Substitutions in an antibody Fv against a Treponema DUF4160 protein

The surface this antibody Fv covers is mostly loop: a stretch carrying a lysine and two isoleucines, with a second loop, the end of a helix and a few strand residues nearby. It belongs to a DUF4160 domain-containing protein from an unclassified Treponema, and the sequence may be just one domain of it.

Target: MPKYFRDKIADHYLYFTAKCIIEAMHVHASDKKLTEADSAKFFVKADGTAVLQKRGDLTDSQITTIQKFIKANYVDMYKTWKDFGGGEFYGK

Starting design: VH: EVKLEESGGGLVQPGGSMKLSCAASGFKFWFHVYDWVRQSPEKGLEWVAEIENEQKDYATNYAESVKGRFTISRDDSRSVVYLQMNNLKPEDTGIYYCTGPQGVYWGQGTTLTVSS VL: DIVLTQSPASLAVSLGQRATISCRASESVRDSDGNKMNWFQQKAGQPPKFLIYAASKLISGVPARFSGSGSGTDFSLIIHPVEEDDTAVYFCQQTVQYPYTFGGGTKLEIK

Co-folded model of the target and the binder:
Amino acid sequence: MPKYFRDKIADHYLYFTAKCIIEAMHVHASDKKLTEADSAKFFVKADGTAVLQKRGDLTDSQITTIQKFIKANYVDMYKTWKDFGGGEFYGK
Amino acid sequence: EVKLEESGGGLVQPGGSMKLSCAASGFKFWFHVYDWVRQSPEKGLEWVAEIENEQKDYATNYAESVKGRFTISRDDSRSVVYLQMNNLKPEDTGIYYCTGPQGVYWGQGTTLTVSS
Amino acid sequence: DIVLTQSPASLAVSLGQRATISCRASESVRDSDGNKMNWFQQKAGQPPKFLIYAASKLISGVPARFSGSGSGTDFSLIIHPVEEDDTAVYFCQQTVQYPYTFGGGTKLEIK
């Protein structure tokens, strides 16, 4: 439900989930269900660098496209993430 | 400021019923998953029930000891979580806590005593 | 159900010393996202307070003298150096599968 952006990026929705909210900043990507299972997962560093943790069904090209989108939008994404009670940016 | 406040506890006879409420404020209630956890001297901390958000179709899960007798529900428009408890037993006695996002927020608890 | 066995049931530790609390699971609490082992602190008359998630990661605002370790079935909560404020009961919890379960608790007293 709480998609970050209404449109798909690289044929996947970007979204947050309730059961991961206390972790470091991350976003899920899925083309169907907006759950933790079977989704791709990217941790987001303070400089906007997206680190792939779970590939899901993403191709290398889709990963790169999503990473670029996150890099371009991470400040706004972080505000939304914090509004849901999320943790700090990923990494040191 | 995030706040969870339980109410509805009290003294009830075995076989009776009680409904607990948990009023939440200070956060996006509709986004989160909520649990009831109880505590007694005999059994310690015991997870009781969980209700998911709309993203998971409000799915519920229960401890085996309460399945069929307890019903967890939520009202997102009022920001309240409920626990309907039927056919109460002495072993249900304890302090009942409402918990928010992954156990980070706990209310102060409401006490249920099931005794003759 | 996954049974969590804590040891010891209670311990007394001098100020500034190290306290170690063990939690053993009857089956693995690890999934594809890591170890689903949590630690809570409960002081008298208060609800539990979340300390550590994912076996070793501190909840925001928890002092660095708390740490967690372990994997699979064997986990430890370590408090070093121990302070007066650490007098409490400590609980482990697994959330890898329903029903979520807690350990029986470990009472820590400061001499």
């Amino acid at each position: 439900m709480p998609k970050y952006f209404r449109d798909k990026i690289a044929d996947h929705y970007l979204y947050f989930t309730a059961k991961c909210i206390i972790e470091a900043m991350h976003v899920h990507a899925s083309d169907k269900k907006l759950t933790e299972a079977d989704s791709a997962k990217f941790f987001v560093k303070a400089d906007g660098t997206a680190v792939l943790q779970k590939r899901g069904d993403l191709t290398d090209s889709q990963i790169t496209t999503i990473q670029k989108f996150i890099k371009a939008n991470y400040v706004d994404m972080y505000k939304t993430w914090k509004d849901f009670g999320g943790g700090e940016f990923y990494g040191k | 400021e995030v706040k969870l406040e339980e109410s509805g506890g009290g003294l009830v006879q075995p076989g009776g019923s009680m409904k607990l409420s948990c009023a939440a404020s200070g956060f996006k209630f509709w986004f989160h998953v909520y649990d009831w956890v109880r505590q007694s001297p005999e059994k310690g901390l015991e997870w009781v029930a969980e209700i998911e958000n709309e993203q998971k179709d409000y799915a519920t899960n229960y401890a085996e000891s309460v399945k069929g007798r307890f019903t967890i529900s939520r009202d997102d428009s009022r920001s309240v979580v409920y626990l309907q408890m039927n056919n109460l037993k002495p072993e249900d006695t304890g302090i009942y806590y409402c918990t928010g996002p992954q156990g980070v927020y706990w209310g102060q608890g409401t006490t249920l005593t099931v005794s003759s | 159900d996954i049974v969590l066995t804590q040891s010891p049931a209670s311990l007394a530790v001098s100020l500034g010393q190290r306290a170690t609390i063990s939690c053993r699971a009857s089956e693995s609490v690890r999934d594809s996202d890591g170890n689903k082992m949590n630690w809570f602190q409960q002081k008298a008359g208060q609800p539990p307070k979340f300390l550590i998630y994912a076996a070793s990661k501190l909840i925001s605002g928890v002092p660095a003298r708390f740490s967690g370790s372990g994997s699979g079935t064997d986990f430890s909560l370590i408090i070093h150096p121990v302070e007066e404020d650490d007098t409490a009961v400590y609980f482990c919890q697994q959330t890898v599968q329903y029903p979520y379960t807690f350990g029986g608790g470990t009472k820590l007293e400061i001499k």

All structures here are predictions, and every change in binding is computed from them, not measured. Binder residues carry H: for the heavy chain or L: for the light chain, and target residues have no prefix. Numbering runs sequentially along each chain and follows no antibody scheme.

The first candidate combines L:Y53T, L:I59L and L:Y100R, and computed binding goes down sharply. In the starting design, framework residue L:Y53 lies against I22 and E23, L:I59 in CDR-L2 grazes I22, and L:Y100 in CDR-L3 hydrogen-bonds to K19. An arginine might repel that lysine, but the candidate has no reliable modelled pose, and the three effects cannot be separated.

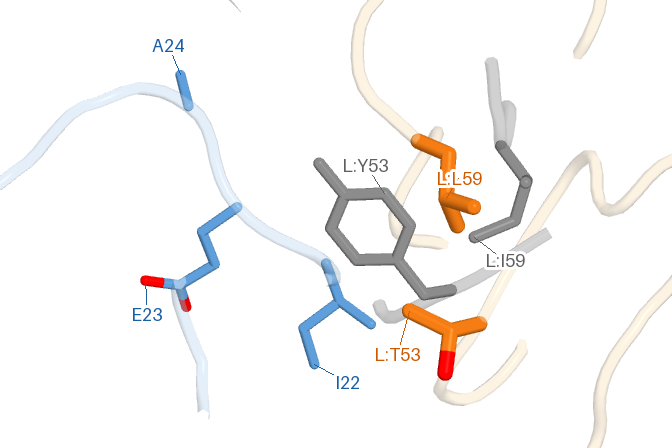
L:Y53T and L:I59L beside I22, E23 and A24, with old side chains in gray, new ones in orange and target residues in blue. Here and below, any dashes link polar atoms that lie close in one sampled model; the discussion ignores those that don't recur across predictions.

H:F31W, H:E52S and H:Q55K, also made on the starting design, are predicted to impair binding severely. H:F31 in CDR-H1 nestles among P2, F16, T17, A18, I21 and F84. In CDR-H2, H:E52 forms a salt bridge with K19, and H:Q55 hydrogen-bonds to the backbone of F16 and L34. All these contacts are at risk, though the new complex is too uncertain to show which survive.

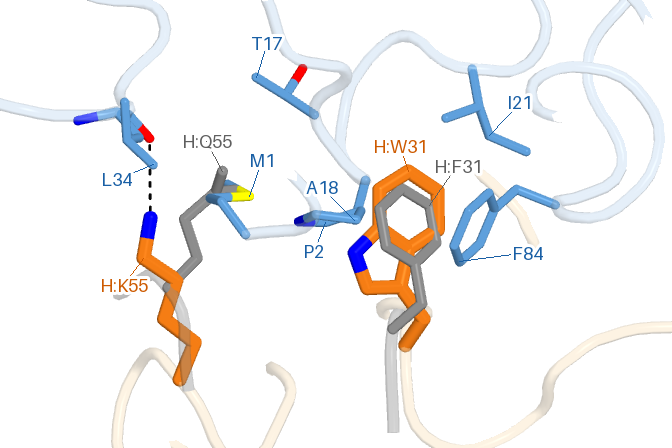
H:F31W and H:Q55K with P2, T17, A18, I21, L34 and F84.

For H:W30Y, H:E54K and H:K56D, the predicted effect is negative. H:W30 in CDR-H1 rests on F84. In CDR-H2, H:E54 has no steady contact, while H:K56 touches T35 and pairs with E36. Aspartate there would face a like charge, a plausible cost that no dependable pose is available to confirm.

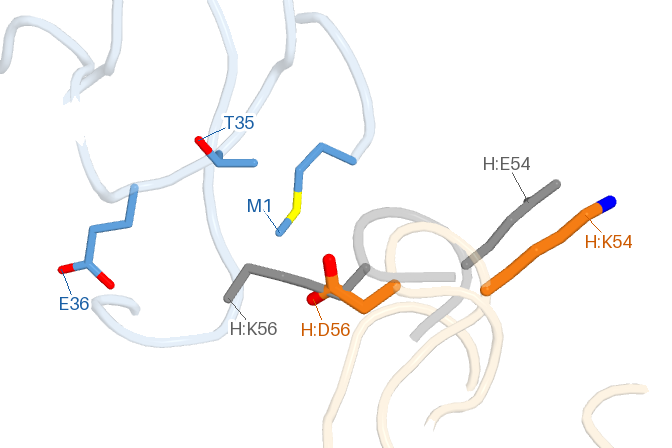
H:K56D and H:E54K near M1, T35 and E36.

H:V33D alone is predicted to improve binding. The CDR-H1 valine only leans on K19, whereas aspartate forms a salt bridge with it, joining H:E50 and H:E52. L:Y98 and L:Y100 lose their hydrogen bonds to the lysine, so a third carboxylate appears to be worth more than those neutral partners. This becomes the best design so far.

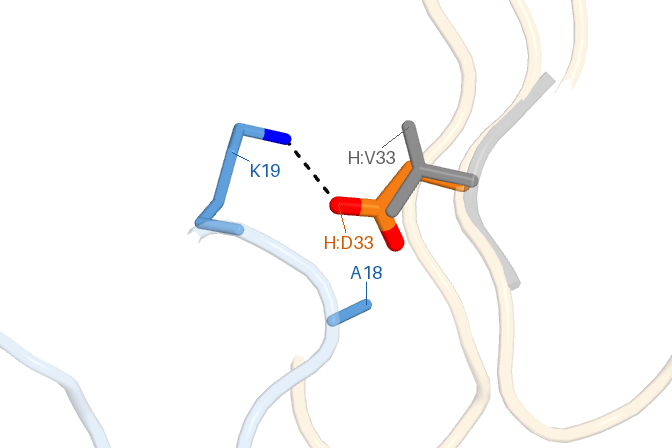
H:V33D next to A18 and K19.

Adding H:W30Y, L:R30G and L:S32D is expected to enhance affinity. Tyrosine keeps the tryptophan's contact with F84 but not its contact with M1. In CDR-L1, neither L:R30 nor L:G30 steadily touches the target, and L:D32 settles against K54, which serine only brushed. H:Q55 loses its hydrogen bond to L34. A more negative loop may suit K54, but no single substitution can take the credit. All three are carried forward with H:V33D.

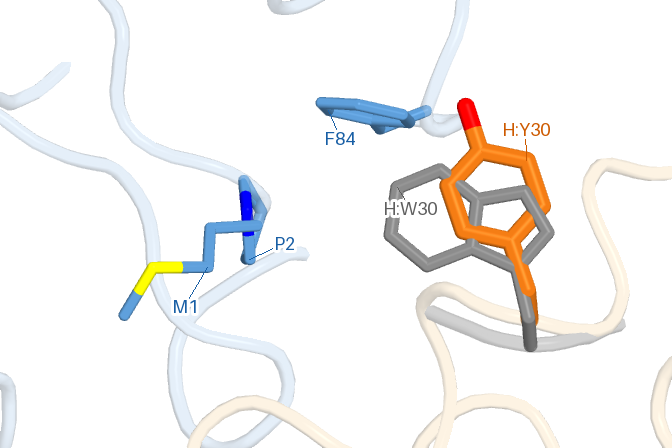
H:W30Y with M1, P2 and F84.

With H:D57G in CDR-H2, computed binding goes down. Neither residue holds a target contact. Elsewhere, H:Q55 regains its bond to L34, and H:Q102 in CDR-H3 loses the hydrogen bonds it makes to the I21 and I22 backbone in the best design so far. Glycine may loosen its loop, but direct contacts offer no explanation.

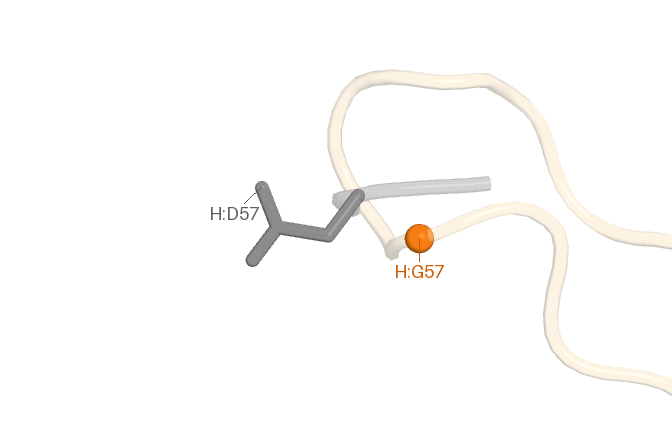
H:D57G, with no target residue near enough to draw.

The combination of H:K28G, H:F31Y and H:E54K is predicted to be strongly deleterious. H:K28 in CDR-H1 lies along D83 and F84 and forms a salt bridge with D83, which glycine cannot do. Tyrosine adds a hydroxyl to the largely nonpolar site of H:F31, while H:E54 only skims M1 before the change. The candidate cannot be placed with confidence, so the cause stays open.

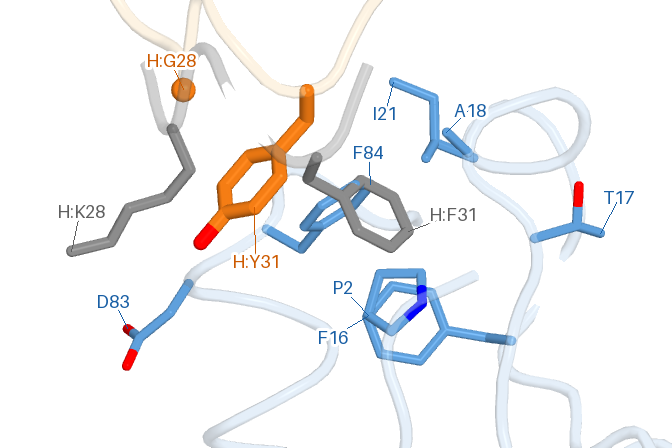
H:F31Y and H:K28G with P2, F16, I21, D83 and F84.

Together, H:D33N, H:Q55Y and L:Y53R are expected to reduce affinity greatly. Asparagine gives up the K19 salt bridge and hardly reaches A18 or K19. H:Y55 lies on M1 and P2, without the glutamine's L34 contact or backbone bond to F16. L:R53 still meets I22 and adds E23. H:K56 also leaves T35, and H:Q102 loses both backbone bonds. The lost polar contacts probably add up, in unknown shares.

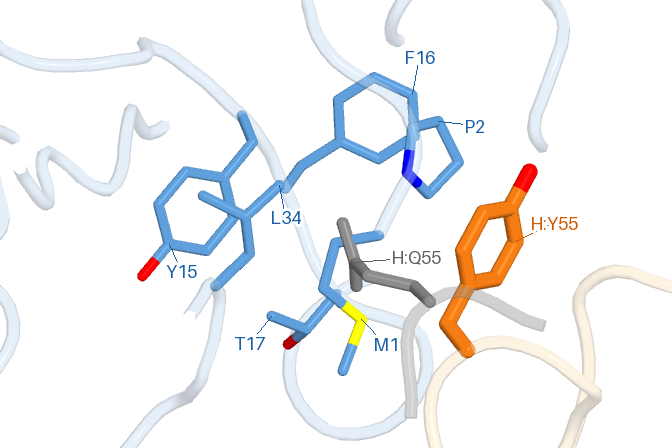
H:Q55Y among M1, P2, Y15, F16, T17 and L34.

The next candidate carries H:F31L, H:D33K and L:Y98S, and its predicted effect is strongly negative. It removes the ring that lies against F16, I21 and F84, turns an acidic partner of K19 into a like charge, and shortens a CDR-L3 tyrosine that only grazes K19. Repulsion is a reasonable suspect, but no trustworthy pose emerges.

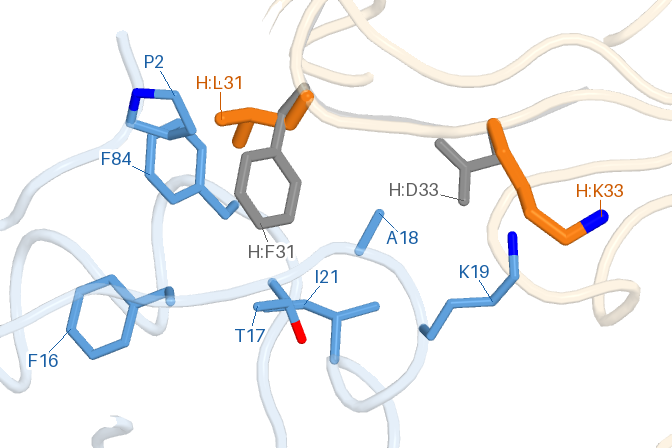
H:F31L and H:D33K overlaid on the earlier design's pose, with F16, A18, K19, I21 and F84.

L:Y53N on its own sends computed binding down steeply. Asparagine still touches I22, as tyrosine does, but the backbone hydrogen bonds from H:Q55 to F16 and from H:Q102 to I21 and I22 disappear. A broad aromatic ring probably covers the isoleucine better than a small amide does, and may help position the whole Fv.

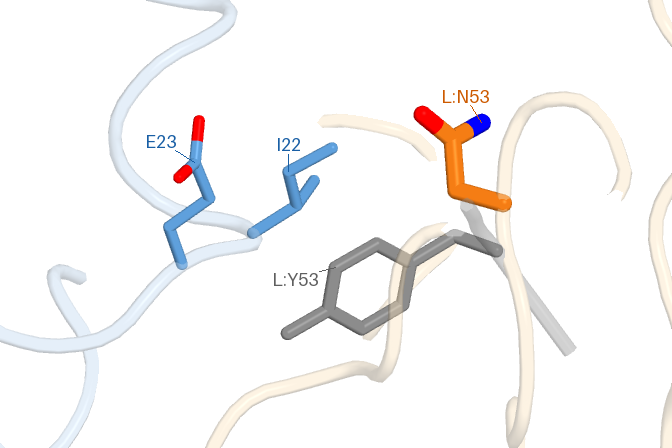
L:Y53N beside I22 and E23.

H:F31M is predicted to impair binding. Methionine keeps P2 and F84 but loses F16, T17, A18 and I21. Nearby, H:Y30 comes off F84, and H:H32 loses its hydrogen bond to that residue's backbone. A flexible nonpolar chain seems unable to fill the site or support its neighbours as the ring does.

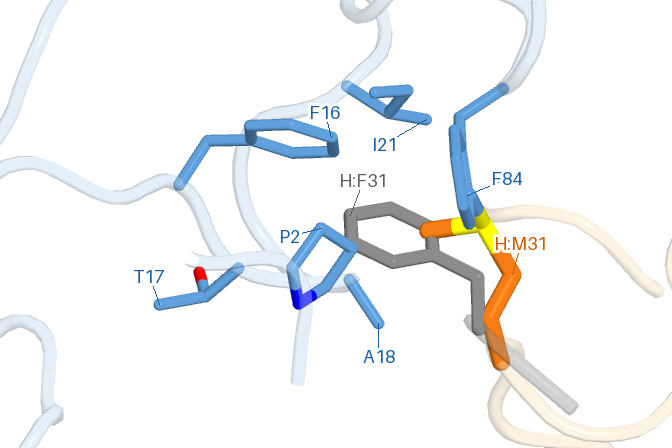
H:F31M among P2, F16, T17, A18, I21 and F84.

The reversion H:D33V is predicted to be deleterious. The salt bridge to K19 gives way to simple packing, the backbone bonds to F16, I21 and I22 are lost, and L:D33 in CDR-L1 ends up near the like-charged E23. This agrees with the earlier forward substitution and supports an acid here, so H:D33 stays.

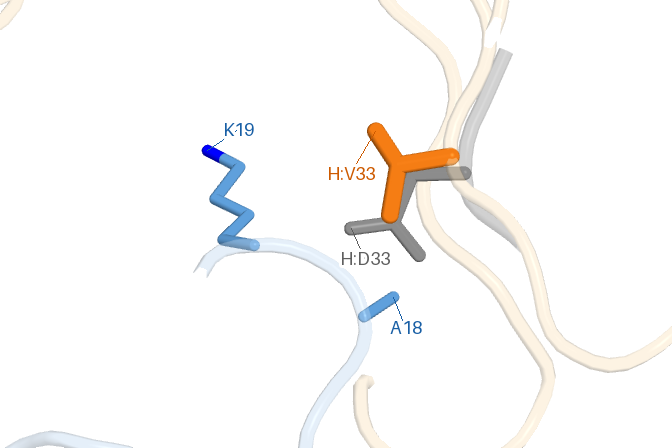
H:D33V next to A18 and K19.

L:Y53E is expected to reduce affinity by a wide margin. The tyrosine lies on I22, and with glutamate the model finds no convincing arrangement of the complex. A carboxylate is likely a poor cover for isoleucine, especially with the acidic E23 next door.

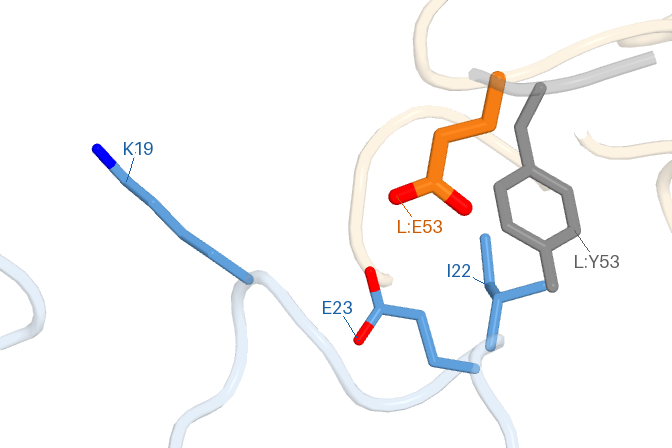
L:Y53E with K19, I22 and E23.

For H:E52Y, computed binding goes down. Tyrosine rests against K19 but cannot replace the glutamate's salt bridge, and L:D33 loses a salt bridge with K41. As at H:D33, the lysine appears to favor an opposite charge over mere contact.

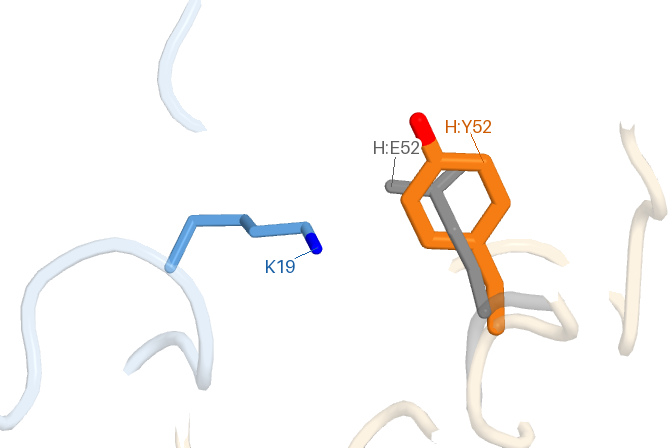
H:E52Y beside K19.

H:F31Q has a large negative predicted effect. Of the phenylalanine's partners, glutamine retains only F84, while H:K28 stops packing against D83 and F84, and H:Y30 leaves F84 too. A polar amide seems ill suited to this nonpolar site, and the disturbance spreads along CDR-H1.

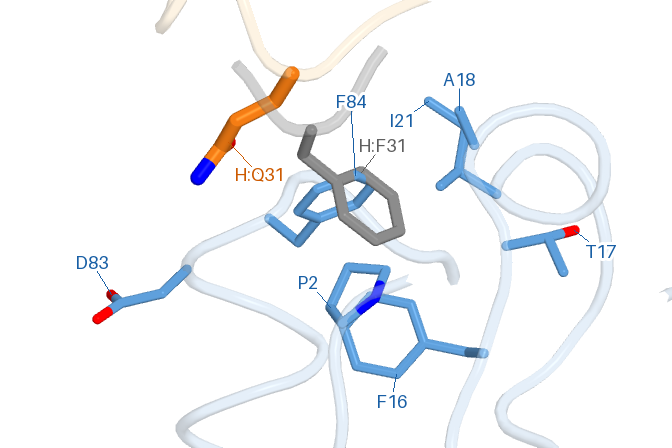
H:F31Q with P2, F16, I21, D83 and F84.

At the same position, H:F31V is predicted to impair binding. Valine also reaches only F84. The backbone bonds from H:H32 to F84 and from H:Q55 to F16 go, as does the salt bridge from L:D33 to K54. Valine and methionine both cost less than glutamine, suggesting that nonpolar character helps but that the ring's size and shape matter too.

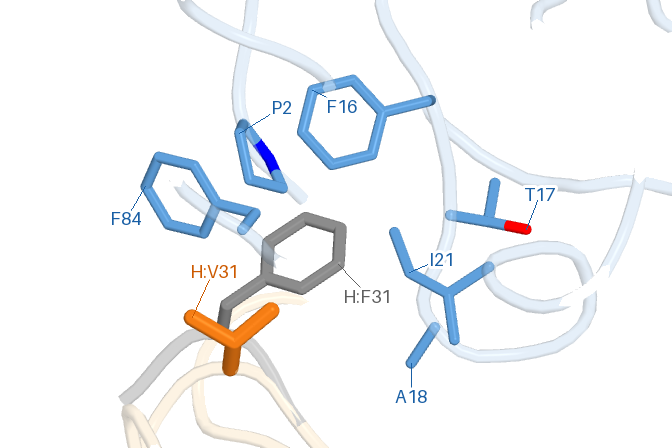
H:F31V among P2, F16, T17, A18, I21 and F84.

H:P101K in CDR-H3 is predicted to be beneficial. Proline makes no steady contact, whereas lysine lies against I21, I22 and G85 and hydrogen-bonds to the G85 backbone. Its long hydrocarbon stem and polar tip plausibly suit isoleucines beside exposed backbone. These gains apparently outweigh the loss of the H:Q102 bonds to I21 and I22 and of the bridge from L:D33 to K41. The candidate becomes the best design so far.

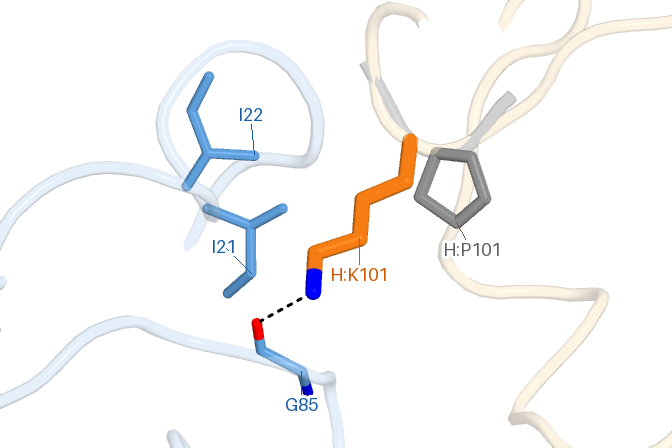
H:P101K with I21, I22 and G85.

L:N35D is predicted to be neutral. Neither asparagine nor aspartate at this CDR-L1 position steadily contacts the target, so the added charge has no evident partner. The substitution is not kept.

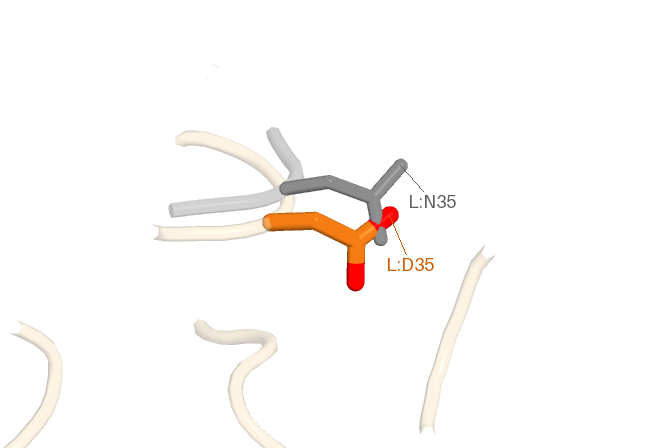
L:N35D, with no target residue within drawing range.

The best design overall carries H:W30Y, H:V33D, H:P101K, L:R30G and L:S32D. Its computed binding is far better than that of the starting design, and its interface is predicted with confidence.

Final design: VH: EVKLEESGGGLVQPGGSMKLSCAASGFKFYFHDYDWVRQSPEKGLEWVAEIENEQKDYATNYAESVKGRFTISRDDSRSVVYLQMNNLKPEDTGIYYCTGKQGVYWGQGTTLTVSS VL: DIVLTQSPASLAVSLGQRATISCRASESVGDDDGNKMNWFQQKAGQPPKFLIYAASKLISGVPARFSGSGSGTDFSLIIHPVEEDDTAVYFCQQTVQYPYTFGGGTKLEIK

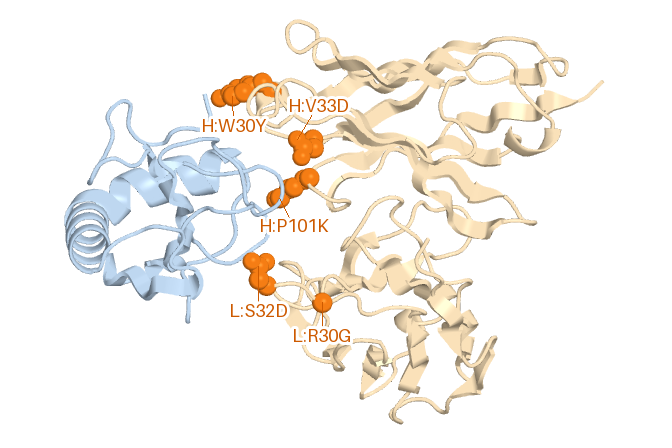
The whole final complex, with the target in pale blue, the binder in pale orange and side chains that differ from the start as orange spheres.

The predictions favor a binder that surrounds K19 with acids, at H:D33, H:E50 and H:E52. Removing the charge at H:D33 or H:E52 lowers computed binding, while the case for H:E50 rests on its contact alone. They also favor aromatic cover for the nonpolar patches: phenylalanine at H:F31 against F16, A18, I21 and F84, and tyrosine at L:Y53, which shares I22 with L:F50. A long side chain able to donate a hydrogen bond, as at H:K101, adds contact across I21, I22 and G85.

Around this core, the modelled interface pairs H:K28 with D83, H:K56 with E36 and L:D33 with K54, while H:H32, H:Q55 and H:Q102 hydrogen-bond to the backbone of F84, F16 and K19, respectively. None of these is tested alone. The predictions argue against smaller or polar replacements for H:F31, a small amide or an acid in place of L:Y53, glycine at H:D57, and taking negative charge away from K19.